The target is an acyl carrier protein from a Clostridiaceae bacterium.

Target sequence: MKMPNQAKESIAKIVSGALAAVTGQSEDQFNEHTDLIRDLDMDSLALYELVIELEEHYHLQITDEDIDRIKTMGDIISFIGRKLDPGAK

Starting nanobody, numbered sequentially along the chain: EVQLVESGGGLVQAGGSLGLSCSASGLNLRYHLNGWYRQAPGKQREFVARILNPSWIDYADTVKGRFTISRDNAKNTVYLQMNSLKPEDTAVYYCSSQDRRLNEYWGQGTLVTVSS

In silico complex, binder last:
Amino acid sequence: MKMPNQAKESIAKIVSGALAAVTGQSEDQFNEHTDLIRDLDMDSLALYELVIELEEHYHLQITDEDIDRIKTMGDIISFIGRKLDPGAK
Amino acid sequence: EVQLVESGGGLVQAGGSLGLSCSASGLNLRYHLNGWYRQAPGKQREFVARILNPSWIDYADTVKGRFTISRDNAKNTVYLQMNSLKPEDTAVYYCSSQDRRLNEYWGQGTLVTVSS
């Protein structure tokens, strides 16, 4: 799936802010390759809080299958983009 | 009505093993953050283990390597396998579930007594 650069940048900003909020870490080091466990030391509670925040912000449902595919910040941005524009080409 | 019902508690000698179960009705554990907590007499309730899914599991440092949390979605049940038990593990063990609206549900607890 591909989305406009402006929409992707908006999603990245929101996700970066949410990650900073749940981890207490600075956004300065975050990028699409940032690994949630290895780089941010996230646990299940932090991930669950992130999921709740993103569901509320975007009015989405995030499934167990979505969560299983999450390893990096880029994975989060990608699945949000797909949920917001599932027919995008 | 939502219910979480723990079972499997009892008396066990130090070094032994015990398996706890938490059966849920009125909610689906699959989409919740599920956990086990414990409270010893005169102490505050403390975190033991938490599971979101098989890829996202956490343990308290004091139980890591000895306890295993798991969830059977088909049976709507969360488990805590406790091995190499110590007298310090003596407590009432509580099952918990937190839904996506941050409502928290608790069982009534099951007593685990580890004798020396």

All structures and outcomes here are computed rather than measured, with binding predicted from a model's score for the interface.

The first variant makes the mutation L33→V in the binder's CDR1, where leucine rests against target S44, L45 and Y48. By the score, it is far inferior to the starting design. Valine reaches only Y48, and the binder's Q98 and D99 also lose contacts with that tyrosine. A side chain one carbon shorter is probably too small to cover this helical patch.

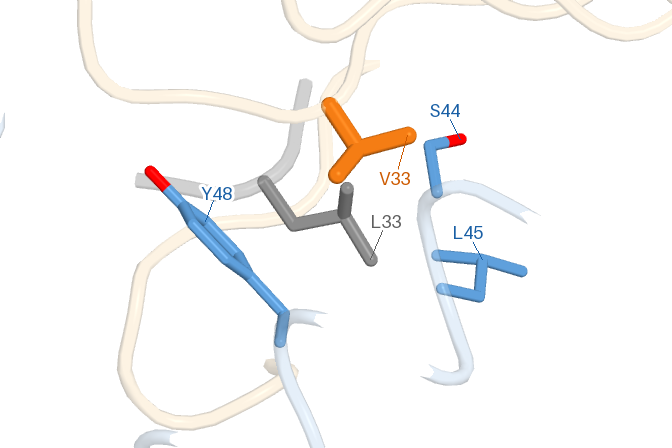
L33→V beside target S44, L45 and Y48, with the old side chain gray, the new one orange and target residues blue. The close-ups each come from a single predicted structure, whose polar contacts are dashed; the text goes by what most predictions agree on, which may be fewer bonds.

R30→K, also in CDR1, replaces an arginine that forms a salt bridge with target D64. The score is about level, and the starting sequence remains the working design. Lysine touches D64 without making the bridge, which suggests that this charge pair contributes little.

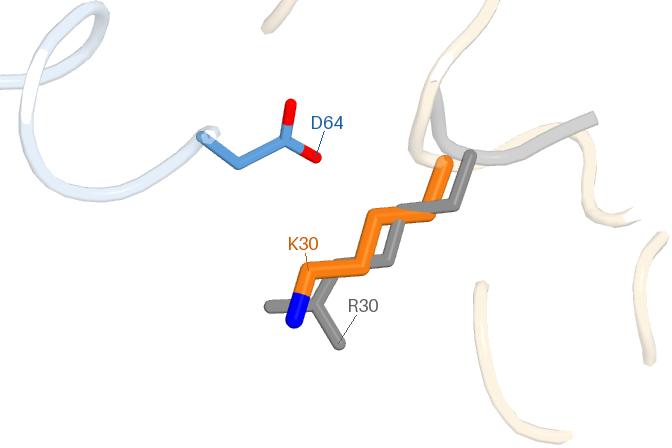
R30→K near target D64.

S55→G in CDR2 comes together with R100→K in CDR3. The serine grazes target D68. The arginine lies against target Y48 and E55, forms a salt bridge with E55, and hydrogen bonds to the backbone of I62. The pair makes no real difference to the score and is not kept. Glycine has no steady contact, while lysine gives up the I62 bond, adds I52 and preserves the bridge. Keeping a long, positive side chain may be why the loss of several nearby CDR3 contacts is tolerated.

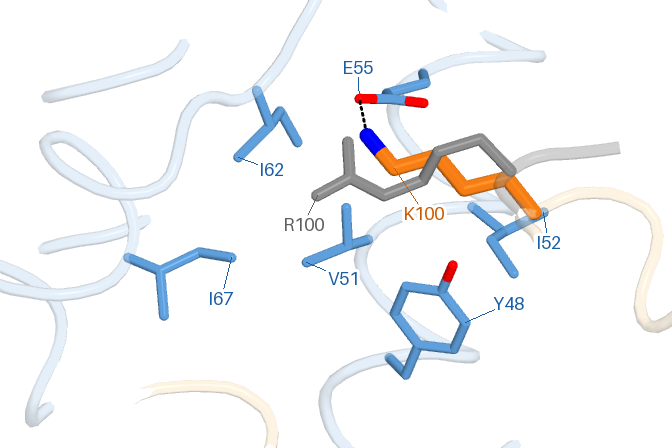
R100→K among target Y48, V51, I52, E55, I62 and I67.

L33→I is paired with P54→S in CDR2. The leucine covers target S44, L45 and Y48, and the proline has no regular partner. This variant is superior by the score and becomes the working design. Isoleucine retains the leucine's partners, and serine stays clear of the target. Elsewhere, binder R50 and R100 gain salt bridges to target D43 and D64, respectively, while binder D58 loosens its hold on S44. A differently branched side chain or a more flexible CDR2 could reseat the binder, but neither mutation can be credited alone.

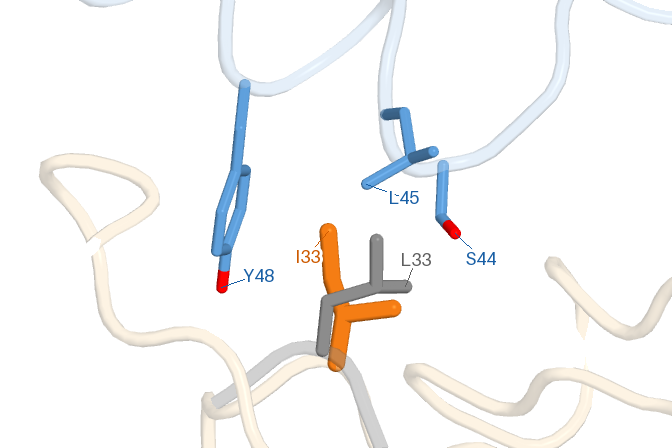
L33→I at target S44, L45 and Y48, with the old binder laid onto the new pose.

Y31→G removes a CDR1 tyrosine that leans on target D64 and whose backbone hydrogen bonds to Y48. The result is inferior by the score. The glycine backbone bonds to D64 instead, and binder R101 loses a salt bridge with target E55. Removing the ring may shift the neighboring loops in this version of the binder.

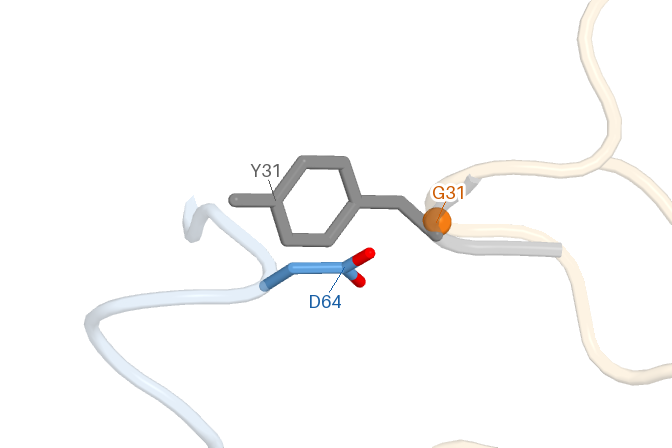
Y31→G near target D64, with the old binder laid onto the new pose.

N53→L and W56→P both alter CDR2. The asparagine only brushes target D68, whereas the tryptophan spreads over I37, M42, D43, S44 and L47. The score ranks this variant far inferior, and the model cannot place it on the target with confidence. Losing the broad indole ring is a likely cause, though proline's backbone constraint or a leucine beside an aspartate could also contribute.

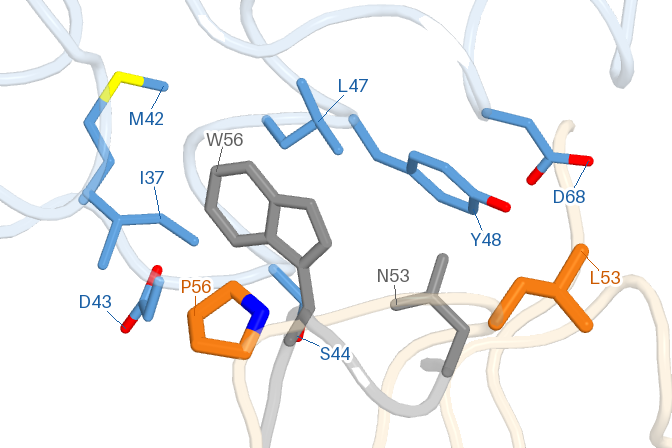
W56→P and N53→L near target I37, M42, S44, L47 and D68, with the variant laid onto the earlier design's pose.

N53→G changes that same asparagine, with its faint contact to target D68, by itself. It proves superior by the score and joins I33 and S54 in the working design. Glycine scarcely meets D64 and D68, but its neighbors engage: binder L52 now rests on target L47 and I67, and the backbone of binder S54 bonds to D68. The salt bridges from binder R50 to D43 and from R100 to D64 disappear. Glycine probably gives CDR2 the room and flexibility to settle against the target.

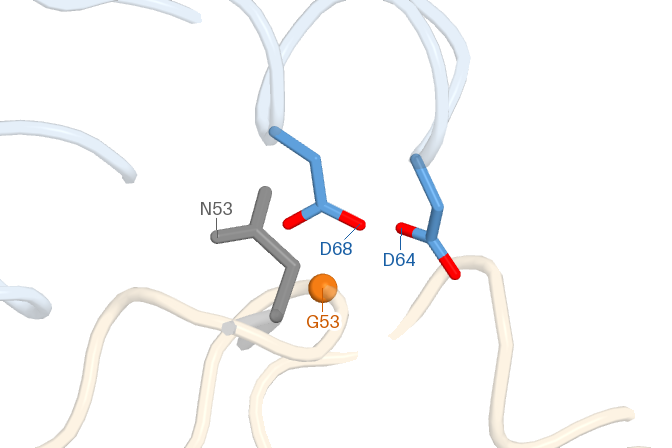
N53→G near target D64 and D68, with the old binder laid onto the new pose.

Y31→G is now combined with N103→E in CDR3. In the current working design the tyrosine lies against target T63, and the asparagine has no lasting contact. By the score, the combination is far inferior. The glycine backbone bonds to D64, the glutamate finds no partner, and binder S55 loses a hydrogen bond to target D68. Extra negative charge may be unwelcome near this acidic target, but the variant does not separate that effect from the loss of tyrosine.

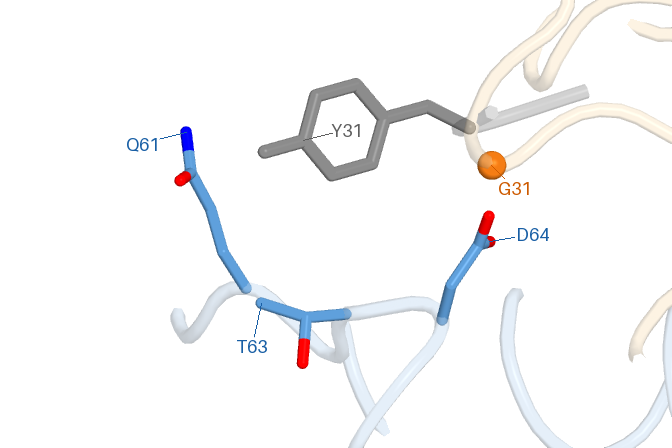
Y31→G near target Q61, T63 and D64.

R101→S replaces a CDR3 arginine that, in the working design, makes no consistent contact with the target. The score hardly moves, and the mutation is not adopted. Serine makes no contact either, so this position seems to need neither length nor charge.

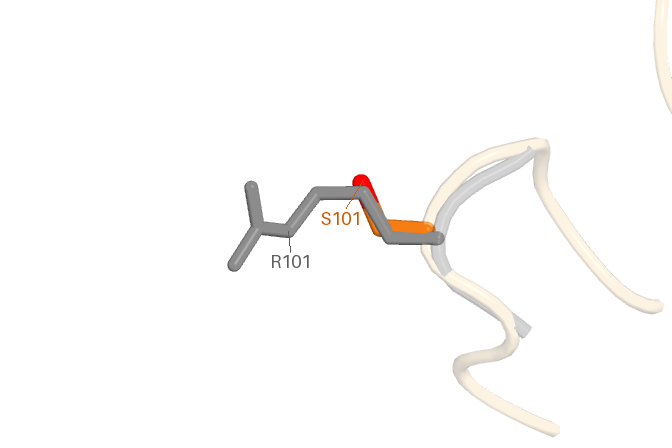
R101→S, with no target residue close enough to draw.

E104→Q neutralizes a CDR3 glutamate that also lies off the interface. The variant and the working design score about the same, so glutamate stays. Glutamine likewise remains clear of the target, and removing a negative charge here brings no evident benefit.

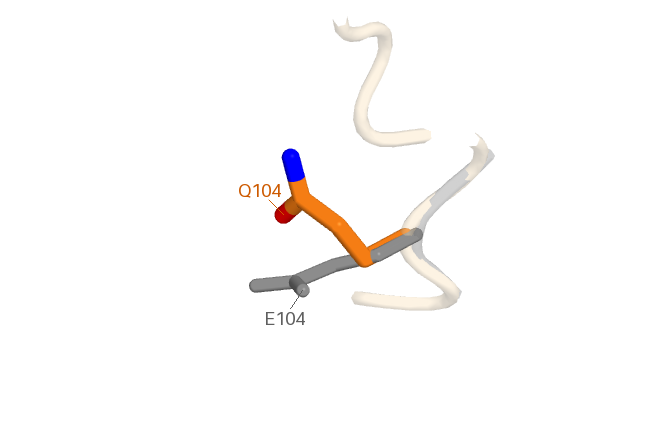
E104→Q, with no target residue within drawing range.

R100→F puts an aromatic ring in place of the arginine that lies along target Y48, pairs with E55 and bonds to the I62 backbone. This variant is far inferior by the score. Phenylalanine nestles against Y48, V51, I52 and E55, but can form neither the salt bridge nor the I62 bond, and binder I33 and R50 lose touch with target L45. Given the earlier tolerance of lysine, added hydrophobic contact appears a poor substitute for positive charge beside E55.

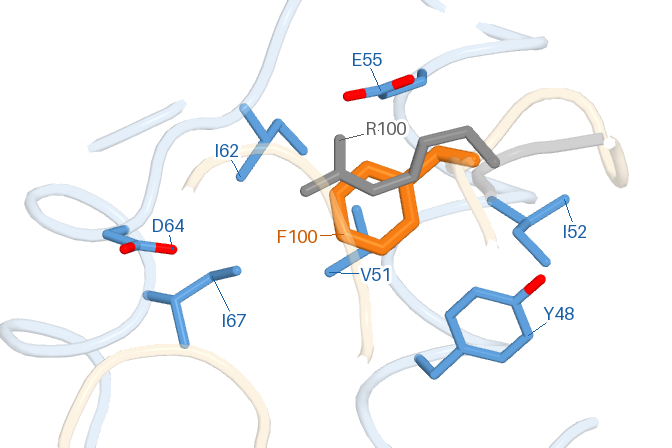
R100→F among target Y48, V51, I52, E55 and I62.

G53→Q adds a side chain where glycine just skims target D64 and D68. The score finds it inferior. Glutamine presses against both aspartates, but other interactions give way: the binder's S54 backbone bond to D68, its W56 bond to the I67 backbone, and the salt bridge from framework R71 to D64. New contacts from binder R30 and W56 evidently do not compensate. As with asparagine, bulk here seems to keep the loop from its best fit.

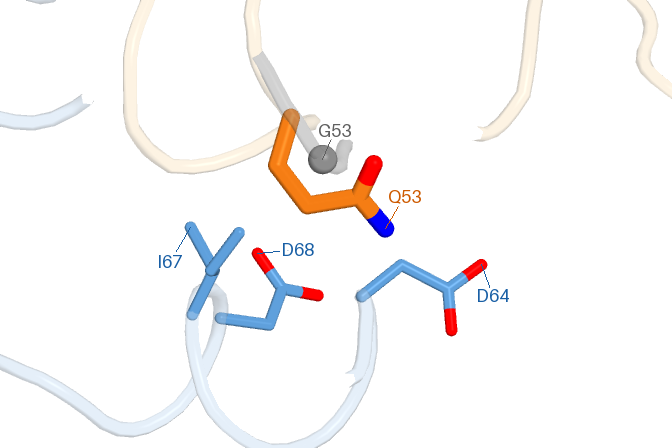
G53→Q beside target D64, I67 and D68.

R30→K is tested with Q98→L in CDR3. The arginine now only grazes target D64, and the glutamine bonds to Y48 through its backbone. The score is essentially unchanged, and neither mutation is retained. Lysine forms a salt bridge with target E65, while leucine keeps the backbone bond and adds side-chain contact with Y48. A bond made by the backbone can survive a change of side chain, which may explain the tolerance at 98.

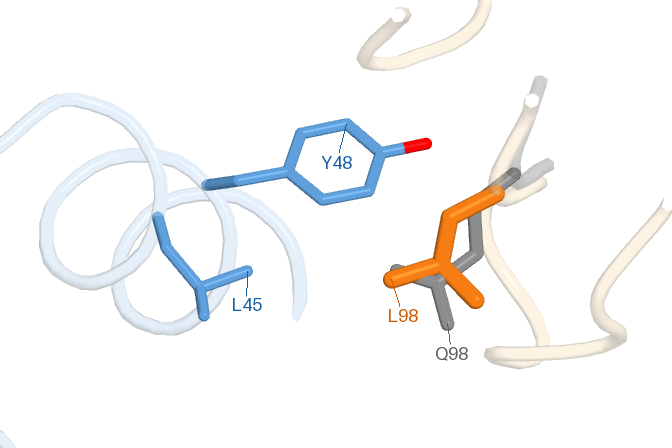
Q98→L near target L45 and Y48.

Y31→D exchanges the tyrosine resting on target T63 for a small, acidic residue. It comes out even by the score, leaving the working design as it is. Aspartate still touches T63 and gains hydrogen bonding with D64, but sits close to the negative charges of D64 and E65. The new bonding and the repulsion may roughly cancel.

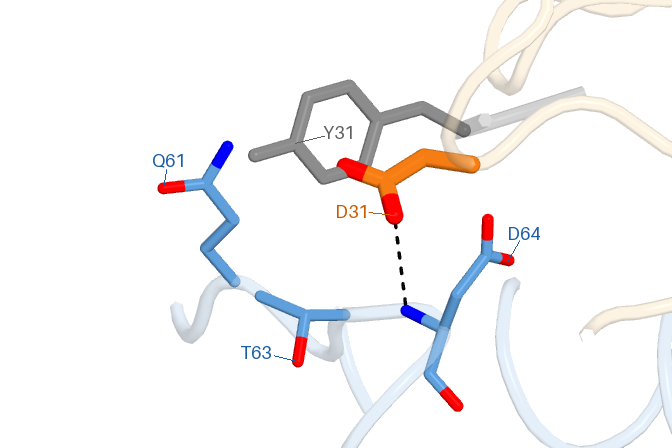
Y31→D near target Q61, T63 and D64.

S55→H and W56→S change adjacent CDR2 residues. The serine hydrogen bonds to target D68 through both backbone and side chain. The tryptophan covers target L36, I37, M42, D43, S44 and L47 and bonds to the I67 backbone. The variant is far inferior by the score, and no reliable bound arrangement emerges. Serine could hardly fill the space left by tryptophan, although histidine may also disturb the bonding to D68.

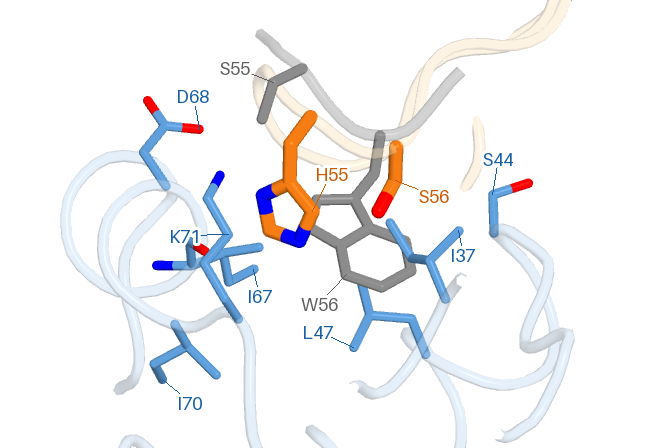
W56→S and S55→H near target I37, S44, L47, I67 and D68.

R30→K and Y31→G together replace the CDR1 residues that brush target D64 and lie on T63, respectively. The score shows no appreciable change, and the pair is not carried forward. Lysine bridges to target E65, and the glycine backbone bonds to D64. The bridge might offset the missing ring, or the tyrosine may matter less since G53 was adopted. The contacts do not settle why variants with G31 fare so differently.

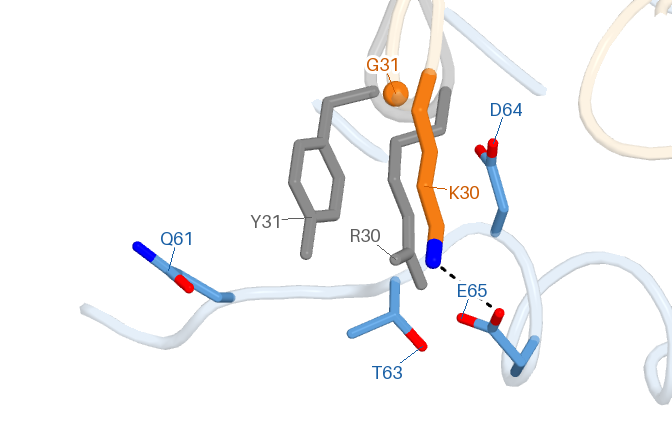
Y31→G and R30→K near target Q61, T63, D64 and E65.

R100→Y substitutes tyrosine for the arginine that engages target Y48, E55 and the I62 backbone. By the score it is far inferior, and the model finds no convincing placement for the binder. Tyrosine can donate a hydrogen bond but has no positive charge. Like phenylalanine, it probably suits this site less well than a flexible, basic side chain.

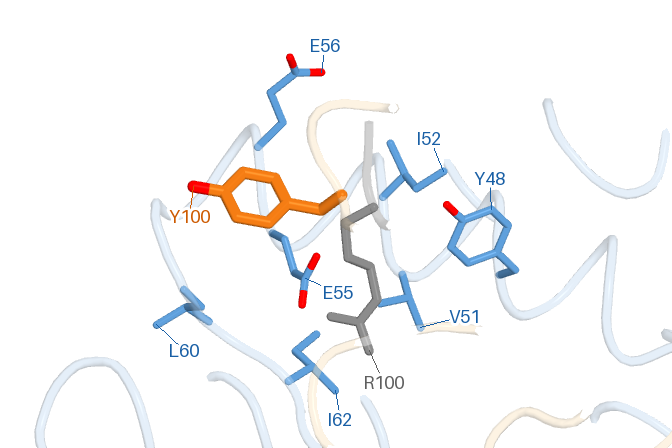
R100→Y among target Y48, V51, I52, E55 and I62.

S54→T adds a methyl group to a serine whose backbone and hydroxyl now both bond to target D68. The two designs are about equal by the score, and serine stays. Threonine preserves this bonding, and binder N73 gains a hydrogen bond to target D64. A small residue bearing a hydroxyl appears sufficient here.

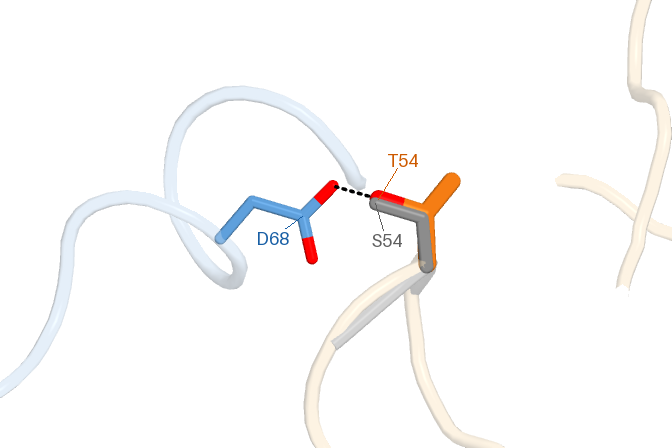
S54→T beside target D68.

The best design overall carries L33→I, N53→G and P54→S. It is far superior to the start by the score, and its interface is predicted with confidence.

Final sequence: EVQLVESGGGLVQAGGSLGLSCSASGLNLRYHINGWYRQAPGKQREFVARILGSSWIDYADTVKGRFTISRDNAKNTVYLQMNSLKPEDTAVYYCSSQDRRLNEYWGQGTLVTVSS

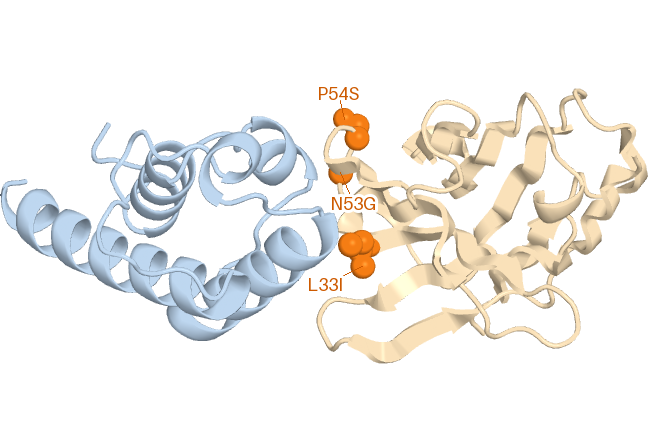
The whole final complex, with the target pale blue, the binder pale orange and the side chains that differ from the start as orange spheres.

The predictions favor a binder that covers the target's hydrophobic patches and meets the acidic residues around them with suitable polar groups. Binder position 33 needs enough aliphatic bulk to span target S44, L45 and Y48, as isoleucine or leucine provides, while binder L52 covers L47, Y48 and I67. Binder W56 makes the broadest contact, around target L36, I37, M42 and L47, and looks worth preserving, although it was only replaced alongside other mutations.

Position 100 of the binder favors a long, positive side chain that lies along target Y48 and reaches E55, with the CDR3 backbone also bonding to Y48. Glycine is preferred at binder 53, apparently letting small hydroxyl residues at 54 and 55 engage target D68. Binder positions 30, 98, 101 and 104 tolerate the changes tried, without gain.

The models argue against shortening 33 to valine, adding bulk at 53, placing an aromatic ring at 100 or giving up W56. Glycine at 31 is a risk that depends on context, and an extra contact offers little if it displaces the interactions around it.